User: How can an antibody grip a helical surface where small nonpolar side chains sit among charges of both signs? The target is small ribosomal subunit protein bS20 from the PVC group, and the binder is an Fv.

Target: MPHHQAQKKSLRQDAKRYERNRSAKSRVRTLEKKLRATLAKGDVEGARAQFKDVQKALDHAKSRKLLKAETVSRKKGQLAKHVNALAASSAQ

Starting design: VH: QVQLQQSGAELVRPGTSVKMSCKAAGYNFKNHFMGWIKQRPGHGLEWIGDIHPASGMINYNEKFKVKATLTADTSSVTAYMQLSSLTSEDSAIYYCTRGQGRLIAYWGQGTLVTVSA VL: DIVMTQSPSSLAMSVGQKVTLSCKSSQSLFYSRDGKNLLAWYQQKPGQSPKMLVYFASTRDSGVPDRFIGSGSGTDFTLTISSVQAEDLADYFCQQSDDLPFTFGAGTKLELK

Folding the sequences together gives this model.
Amino acid sequence: MPHHQAQKKSLRQDAKRYERNRSAKSRVRTLEKKLRATLAKGDVEGARAQFKDVQKALDHAKSRKLLKAETVSRKKGQLAKHVNALAASSAQ
Amino acid sequence: QVQLQQSGAELVRPGTSVKMSCKAAGYNFKNHFMGWIKQRPGHGLEWIGDIHPASGMINYNEKFKVKATLTADTSSVTAYMQLSSLTSEDSAIYYCTRGQGRLIAYWGQGTLVTVSA
Amino acid sequence: DIVMTQSPSSLAMSVGQKVTLSCKSSQSLFYSRDGKNLLAWYQQKPGQSPKMLVYFASTRDSGVPDRFIGSGSGTDFTLTISSVQAEDLADYFCQQSDDLPFTFGAGTKLELK
Repeated sequence: MPHHQAQKKSLRQDAKRYERNRSAKSRVRTLEKKLRATLAKGDVEGARAQFKDVQKALDHAKSRKLLKAETVSRKKGQLAKHVNALAASSAQ
Repeated sequence: QVQLQQSGAELVRPGTSVKMSCKAAGYNFKNHFMGWIKQRPGHGLEWIGDIHPASGMINYNEKFKVKATLTADTSSVTAYMQLSSLTSEDSAIYYCTRGQGRLIAYWGQGTLVTVSA
Repeated sequence: DIVMTQSPSSLAMSVGQKVTLSCKSSQSLFYSRDGKNLLAWYQQKPGQSPKMLVYFASTRDSGVPDRFIGSGSGTDFTLTISSVQAEDLADYFCQQSDDLPFTFGAGTKLELK
């Protein structure tokens, strides 16, 4: 009885963890795609706002160990470079 | 005024690669996305991708991600597209384009690529 | 990918007639940050590059005659040519710039009857 109950609880917890981890990875990809589209449209202010959302999603994925710290830092740096370059292009 | 001057027509064999150019004038080249569009007779217009010369950002249509390679050279004010592993499906006119914000407002004259055995 | 559906595929008209071209998108093109629908119309004559006629669904590009009227919102858009001229005989494409990849309709060919 206790052994069987512990197995049921463990399987349910594993399924919850898998679902959260999958959702966190998918959110990063979705937000980055949205940011890239906004940059391609030349919408600097929209890109700045979405960059904040991408940074939060990347930090969340890092805290869950779904992405390594080096990967997160590199991706933040690349995206920041793109946002800053577009912002500098439109500054008058 | 914005000008986009593309390289001349190409007649090439299947399995080879081709690299075409788009020389820009009349605007600050590095500060604007340069896009590329494929047009085949009867198949309409397909956006291949774009590149931002200053930031190095490149967006590809997934359909062309393996086929096309986009580059830009700010010193020569020229964007390039290389097409690899050519097949008859790659025979088309290819346009370079410059956006104006959200708009594809400026088009080069097109580069005709013919892939023939 | 956002699918752009144009109709009709071709249309034969006489000079002076009113023409209405349809473009439908598989999802809304409304960009809330701008309050604009990110839909453009292009004209292409044989041997030439496309030329933008209308952007933001209803704004004519500089130098485009008043007879070209873009309208619609969300997923349903039209280009109306109020009185067709001989020089208007061309292919017409709609294009969305709301999401990557940017996509075009298959086009409408406008011919002289």

Reply: It has to cover the nonpolar patches without burying unpaired charges. All structures and binding effects here are predictions from modelled interfaces, not measurements. Antibody residues are labelled VH or VL and numbered sequentially along each chain.

User: VH Ser55 touches and hydrogen-bonds to target His82. Is VH Ser55Lys a predicted gain-of-affinity mutation?

Reply: No, predicted affinity falls sharply, and no reliable pose emerges. A long cation may fit poorly near target Lys81.

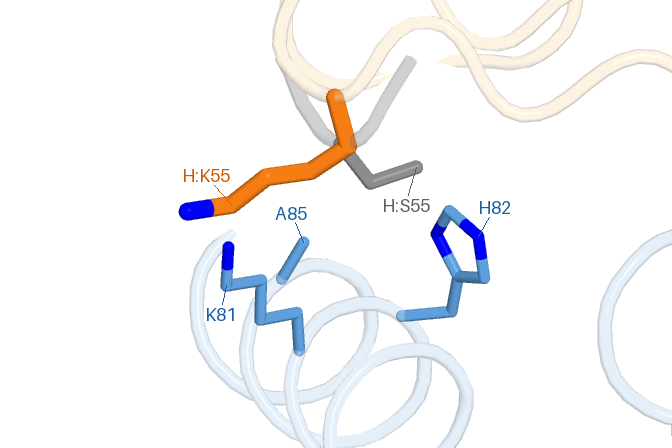
VH Ser55Lys, with the old side chain gray, the new one orange, and target Lys81, His82 and Ala85 blue. Throughout, dashed lines are the polar contacts of just the one model drawn; a bond that most other predictions lack is treated as absent in the text.

User: VH Arg102 and VL Tyr31 both contact target Lys41 and Asp43, while VL Leu100 covers target Arg36, Ala37 and Ala40. Does VH Arg102Ile/VL Tyr31Thr/VL Leu100Val leave predicted binding intact?

Reply: No, it severely impairs modelled binding, leaving the pose uncertain. The shorter side chains may fail to reach their partners.

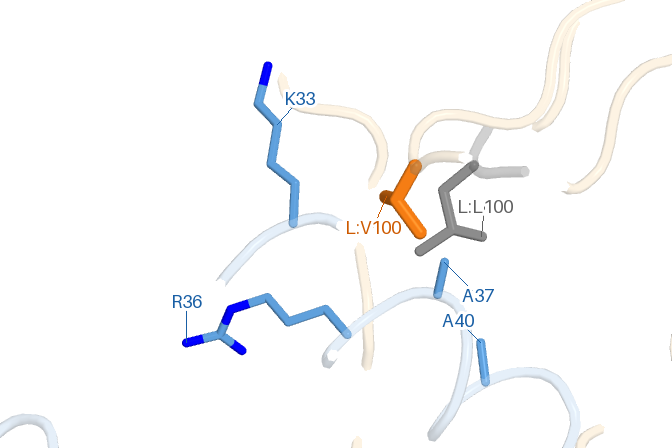
VL Leu100Val beside target Arg36, Ala37 and Ala40.

User: Is VL Tyr31Asp/Phe102Arg an upgrade? It replaces that same tyrosine and a ring resting on target Ala40.

Reply: No, it is a large predicted downgrade, with no dependable geometry. Target Asp43 may repel the aspartate, and arginine seems ill suited to covering alanine.

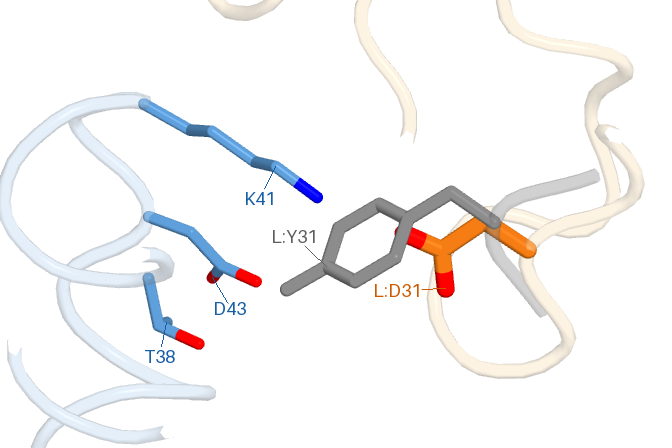
VL Tyr31Asp near target Thr38, Lys41 and Asp43.

User: VH Met57 lies against target Arg36, Leu39 and His82. Can VH Ser55Arg/Met57Leu/Arg102Met, which also replaces partners of target His82, Lys41 and Asp43, be regarded as beneficial?

Reply: No, it is predicted to be detrimental. Its contacts are unresolved, though methionine cannot keep the salt bridge to target Asp43.

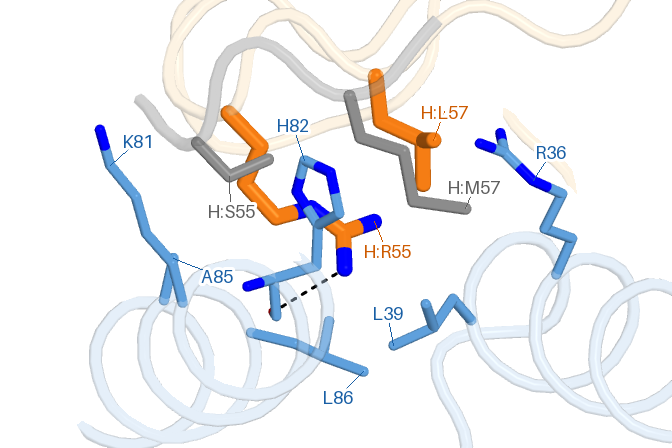
VH Ser55Arg/Met57Leu with target Arg36, Leu39 and His82.

User: VH Gly99 has no steady contact, and VH Gly101 grazes target Ala40, Lys41 and Gly42. Does VH Gly99Arg/Gly101Pro raise predicted affinity?

Reply: Yes, computed affinity improves, and this becomes the baseline. VH Arg99 hydrogen-bonds to the backbone of target Ala40, and VL Arg33 gains packing against target Asp43. The proline only brushes target Lys41 but may stiffen the loop. Either mutation could be responsible.

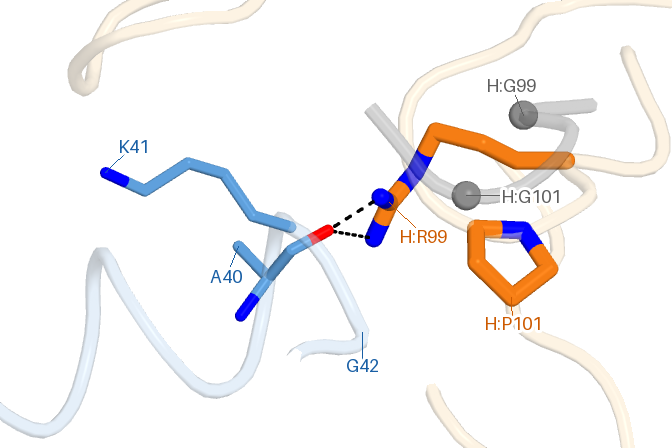
VH Gly99Arg/Gly101Pro beside target Ala40, Lys41 and Gly42.

User: The backbone of VH Ile58 hydrogen-bonds to target Arg36. Does VH Ile58Leu preserve modelled binding?

Reply: Yes, it is essentially untouched in the prediction, so the baseline stays. The backbone bond, which needs no particular side chain, persists, although VH Asn59 loses its bond to target Arg36.

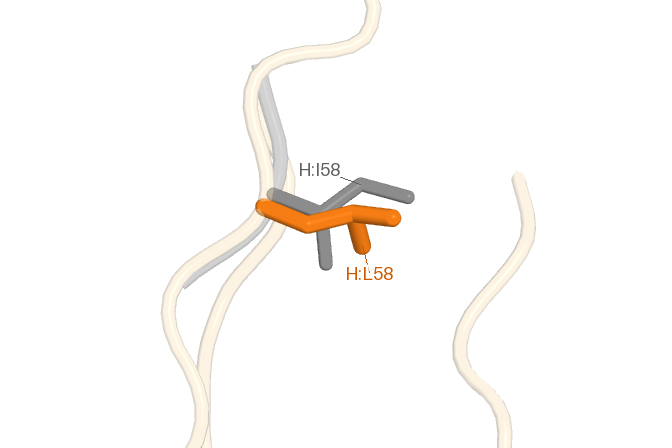
VH Ile58Leu, with no target residue close enough to draw.

User: VH Phe33 and VH Arg99 meet target Ala40, while VL Arg33 salt-bridges target Asp43. Is VH Phe33Gly/VH Arg99Lys/VL Arg33Leu an upgrade?

Reply: No, it is a steep predicted downgrade without a trustworthy pose. Removing both a ring and a charge pair probably strips away too much.

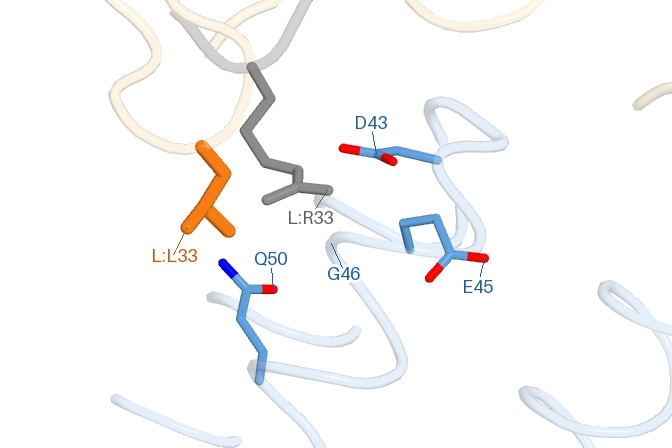
VL Arg33Leu near target Asp43, Glu45 and Gly46.

User: Is VH Phe33Leu/VH Arg102Lys/VL Asp98Glu beneficial? The phenylalanine touches target Ala40, and the other two hold target Lys41.

Reply: No, it is predicted to be inconsequential and is not kept. Leucine still covers target Ala40, and the backbone bonds and salt bridge to target Lys41 survive. Similar chemistry apparently suffices, despite some lost contact with target Arg36.

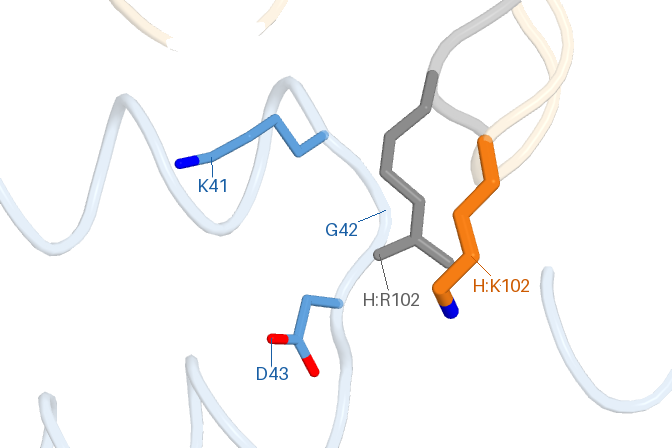
VH Arg102Lys beside target Lys41, Gly42 and Asp43.

User: VH Ser55 bonds to target His82, and VH Arg102 to the backbone of target Lys41. Is VH Ser55Asn/Arg102Asp expected to gain affinity?

Reply: No, it reduces predicted affinity. Asparagine reaches target Ala85 and the backbone of target His82, but aspartate scarcely meets target Lys41. The lost bond, or repulsion from target Asp43, may be the cost.

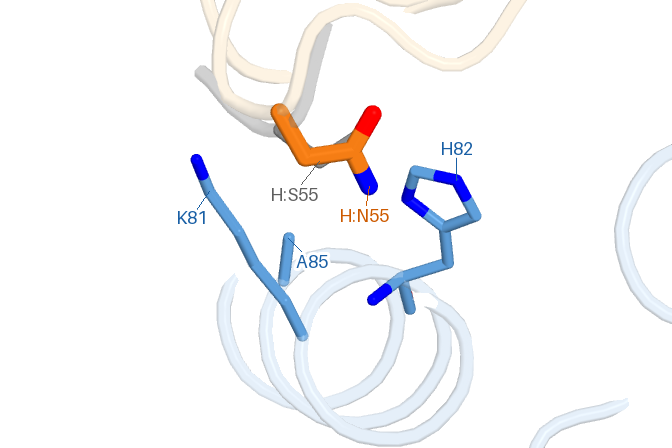
VH Ser55Asn with target Lys81, His82 and Ala85.

User: VH His52 hydrogen-bonds to target Ser89. Does VH His52Phe leave predicted binding intact?

Reply: Yes, and modelled binding improves, making this the baseline. Phenylalanine settles against target Ala85 and Leu86, and VH Ser55 gains contact with target Lys81. Covering that nonpolar patch seems to outweigh losing the histidine's bond and one from VH Asn59 to target Arg36.

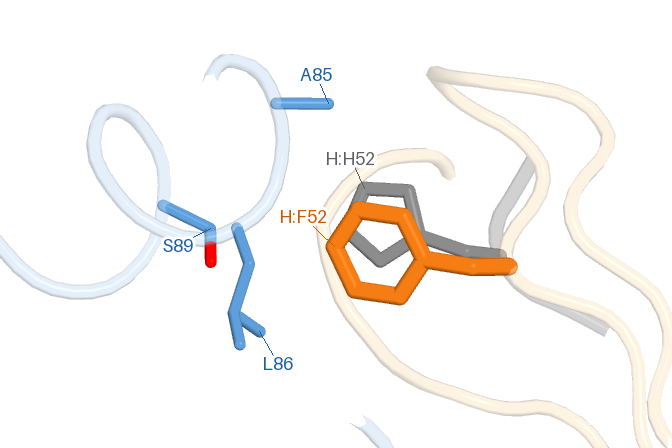
VH His52Phe beside target Ala85, Leu86 and Ser89.

User: Is VH Ser55Ile/Met57Leu/Arg102Met an upgrade over this baseline? The first two positions meet target His82, and the third target Lys41.

Reply: No, it is a predicted downgrade. Their hydrogen bonds to both residues disappear, and leucine lacks methionine's contacts with target Arg36 and Leu39. Isoleucine's new packing on target Ala85 apparently cannot compensate.

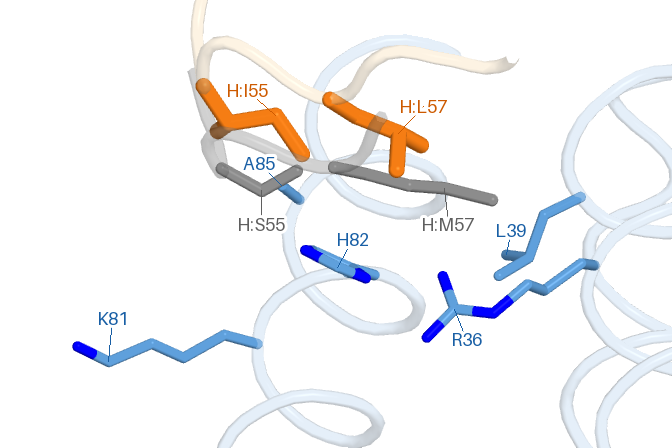
VH Ser55Ile/Met57Leu near target Arg36, Leu39, His82 and Ala85.

User: VH Pro101 and VL Ser97 only skim target Lys41. Can VH Pro101Gly/VL Ser97Glu be considered beneficial?

Reply: No, it is strongly detrimental in the prediction. Glycine has no steady contact, glutamate hardly reaches target Lys41, and VH Ser55 leaves target Lys81. These small changes do not explain so large a loss, though loop flexibility might contribute.

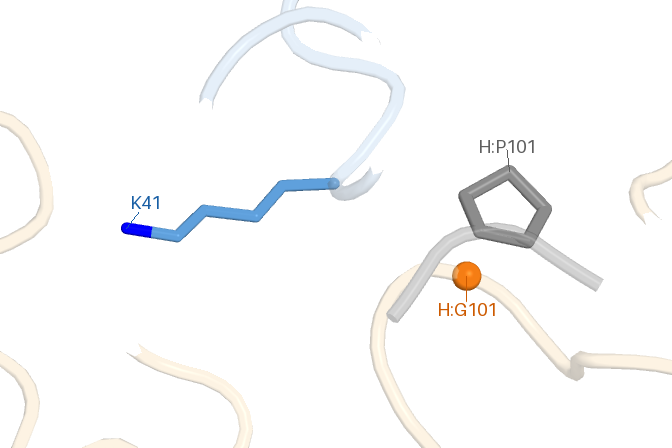
VH Pro101Gly beside target Lys41.

User: VL Tyr31 hydrogen-bonds to target Asp43, and VL Arg33 pairs with its charge. Does VL Tyr31Leu/Arg33Ser increase computed affinity?

Reply: No, predicted affinity drops. Neither replacement keeps a steady contact, and the salt bridge to target Lys41 shifts from VL Asp98 to VL Asp99. Abandoning target Asp43 is the likely cost.

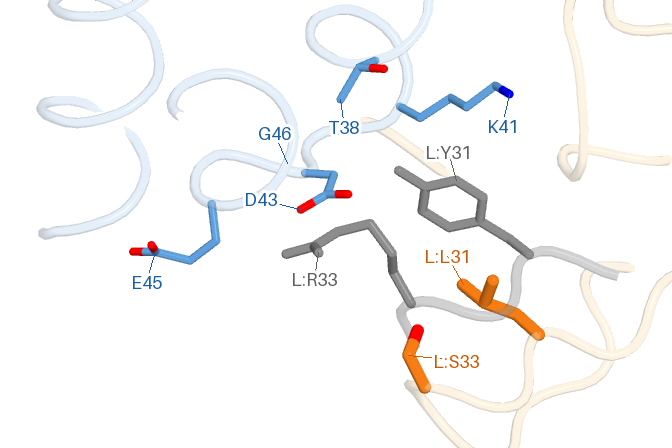
VL Tyr31Leu/Arg33Ser with target Lys41, Asp43 and Gly46.

User: VH Phe33 rests on target Leu39 and Ala40, VH Asn59 grazes target Arg36 and Ala40, and VL Ser97 brushes target Lys41. Does modelled binding survive VH Phe33Tyr/VH Asn59Met/VL Ser97Val?

Reply: Yes, it is predicted to improve, and this variant becomes the baseline. Tyrosine hydrogen-bonds to target His82 and the backbone of target Leu39, while touching target Ala40 and Leu86. The new methionine takes over target Arg36 and Leu39 from VH Met57, which gains target Leu79. Valine remains peripheral. The added hydroxyl and redistributed packing both plausibly help, but their effects cannot be separated.

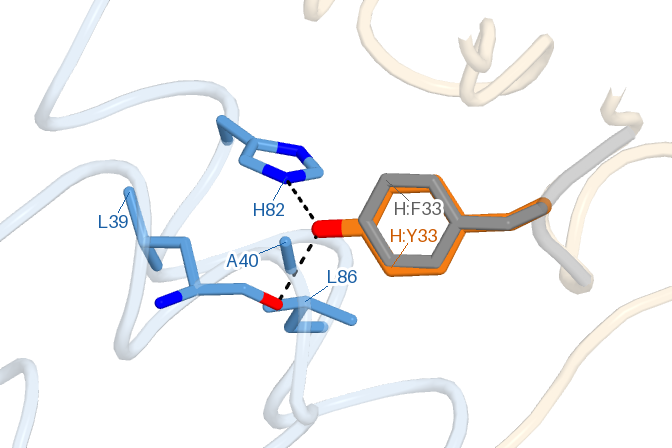
VH Phe33Tyr among target Leu39, Ala40, His82 and Leu86.

User: VH Met57 now touches target Leu79 and His82, and VL Tyr31 still holds target Lys41 and Asp43. Is VH Met57Gln/VL Tyr31Asp an upgrade?

Reply: No, it is a major predicted downgrade with no settled pose. Glutamine may pack less well, and aspartate again risks repulsion from target Asp43.

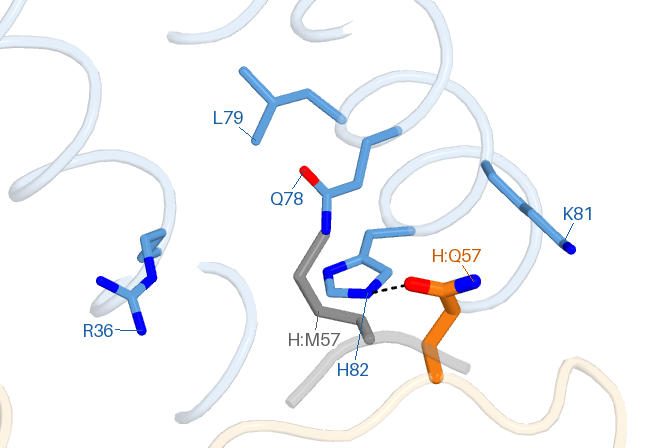
VH Met57Gln near target Arg36, Leu79 and His82.

User: VL Leu38 joins that tyrosine against target Lys41. Can VL Tyr31His/Leu38Met be regarded as beneficial?

Reply: No, it is predicted to be highly detrimental. Histidine only grazes target Lys41 and Asp43, and methionine makes no steady contact. Lost packing around the lysine and the missing hydrogen bond probably both matter.

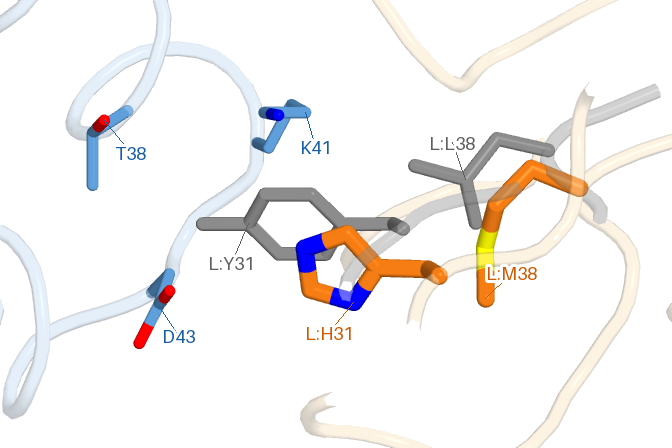
VL Tyr31His/Leu38Met beside target Thr38, Lys41 and Asp43.

User: VL Leu100 covers target Arg36, Ala37 and Ala40. Is VL Leu100Trp a predicted gain-of-affinity mutation?

Reply: No, it lowers computed affinity. Tryptophan merely brushes the two alanines, and VH Met59 loses target Leu39, although VH Arg102 regains a salt bridge to target Asp43. The ring is probably too bulky to seat here.

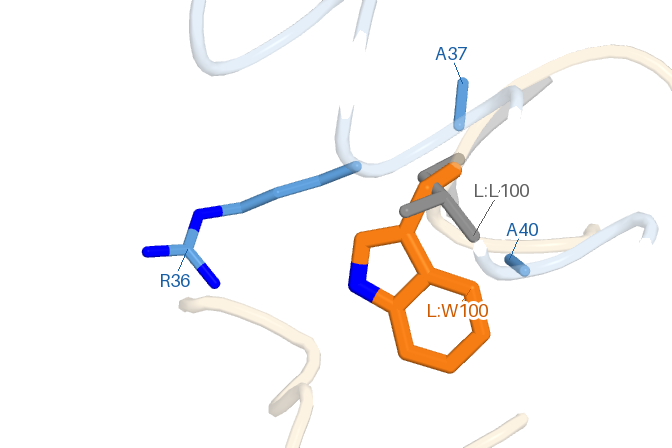
VL Leu100Trp against target Arg36, Ala37 and Ala40.

User: Which design comes out best, and what does this target want?

Reply: The best carries VH Phe33Tyr/His52Phe/Asn59Met/Gly99Arg/Gly101Pro and VL Ser97Val. It is predicted to bind far better than the start, with a confidently modelled interface.

Final design: VH: QVQLQQSGAELVRPGTSVKMSCKAAGYNFKNHYMGWIKQRPGHGLEWIGDIFPASGMIMYNEKFKVKATLTADTSSVTAYMQLSSLTSEDSAIYYCTRRQPRLIAYWGQGTLVTVSA VL: DIVMTQSPSSLAMSVGQKVTLSCKSSQSLFYSRDGKNLLAWYQQKPGQSPKMLVYFASTRDSGVPDRFIGSGSGTDFTLTISSVQAEDLADYFCQQVDDLPFTFGAGTKLELK

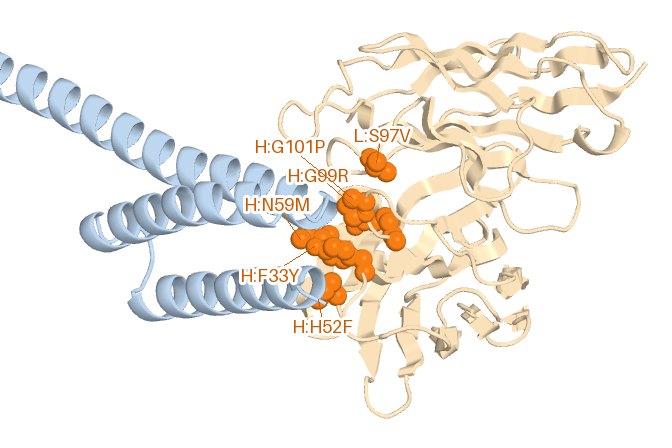
The final complex, with the target pale blue, the binder pale orange and mutated side chains as orange spheres.

Along the target's helices, the predictions favor nonpolar packing: VH Phe52 on target Ala85 and Leu86, flexible VH Met57 and Met59 on target Leu79 and Leu39 respectively, and VL Leu100 and Phe102 over target Ala40. They also favor hydrogen bonds from VH Tyr33 and a small VH Ser55 to target His82, and from VH Arg99 to the target backbone, with VH Pro101 nearby.

Around target Lys41 and Asp43, they favor packing from VL Tyr31 and Leu38, with complementary charges from VL Asp98 and Arg33.

They disfavor lysine at VH position 55 and tryptophan at VL position 100. Every variant replacing VL Tyr31 or adding a new negative charge near target Lys41 and Asp43 also fares worse, though always alongside other mutations.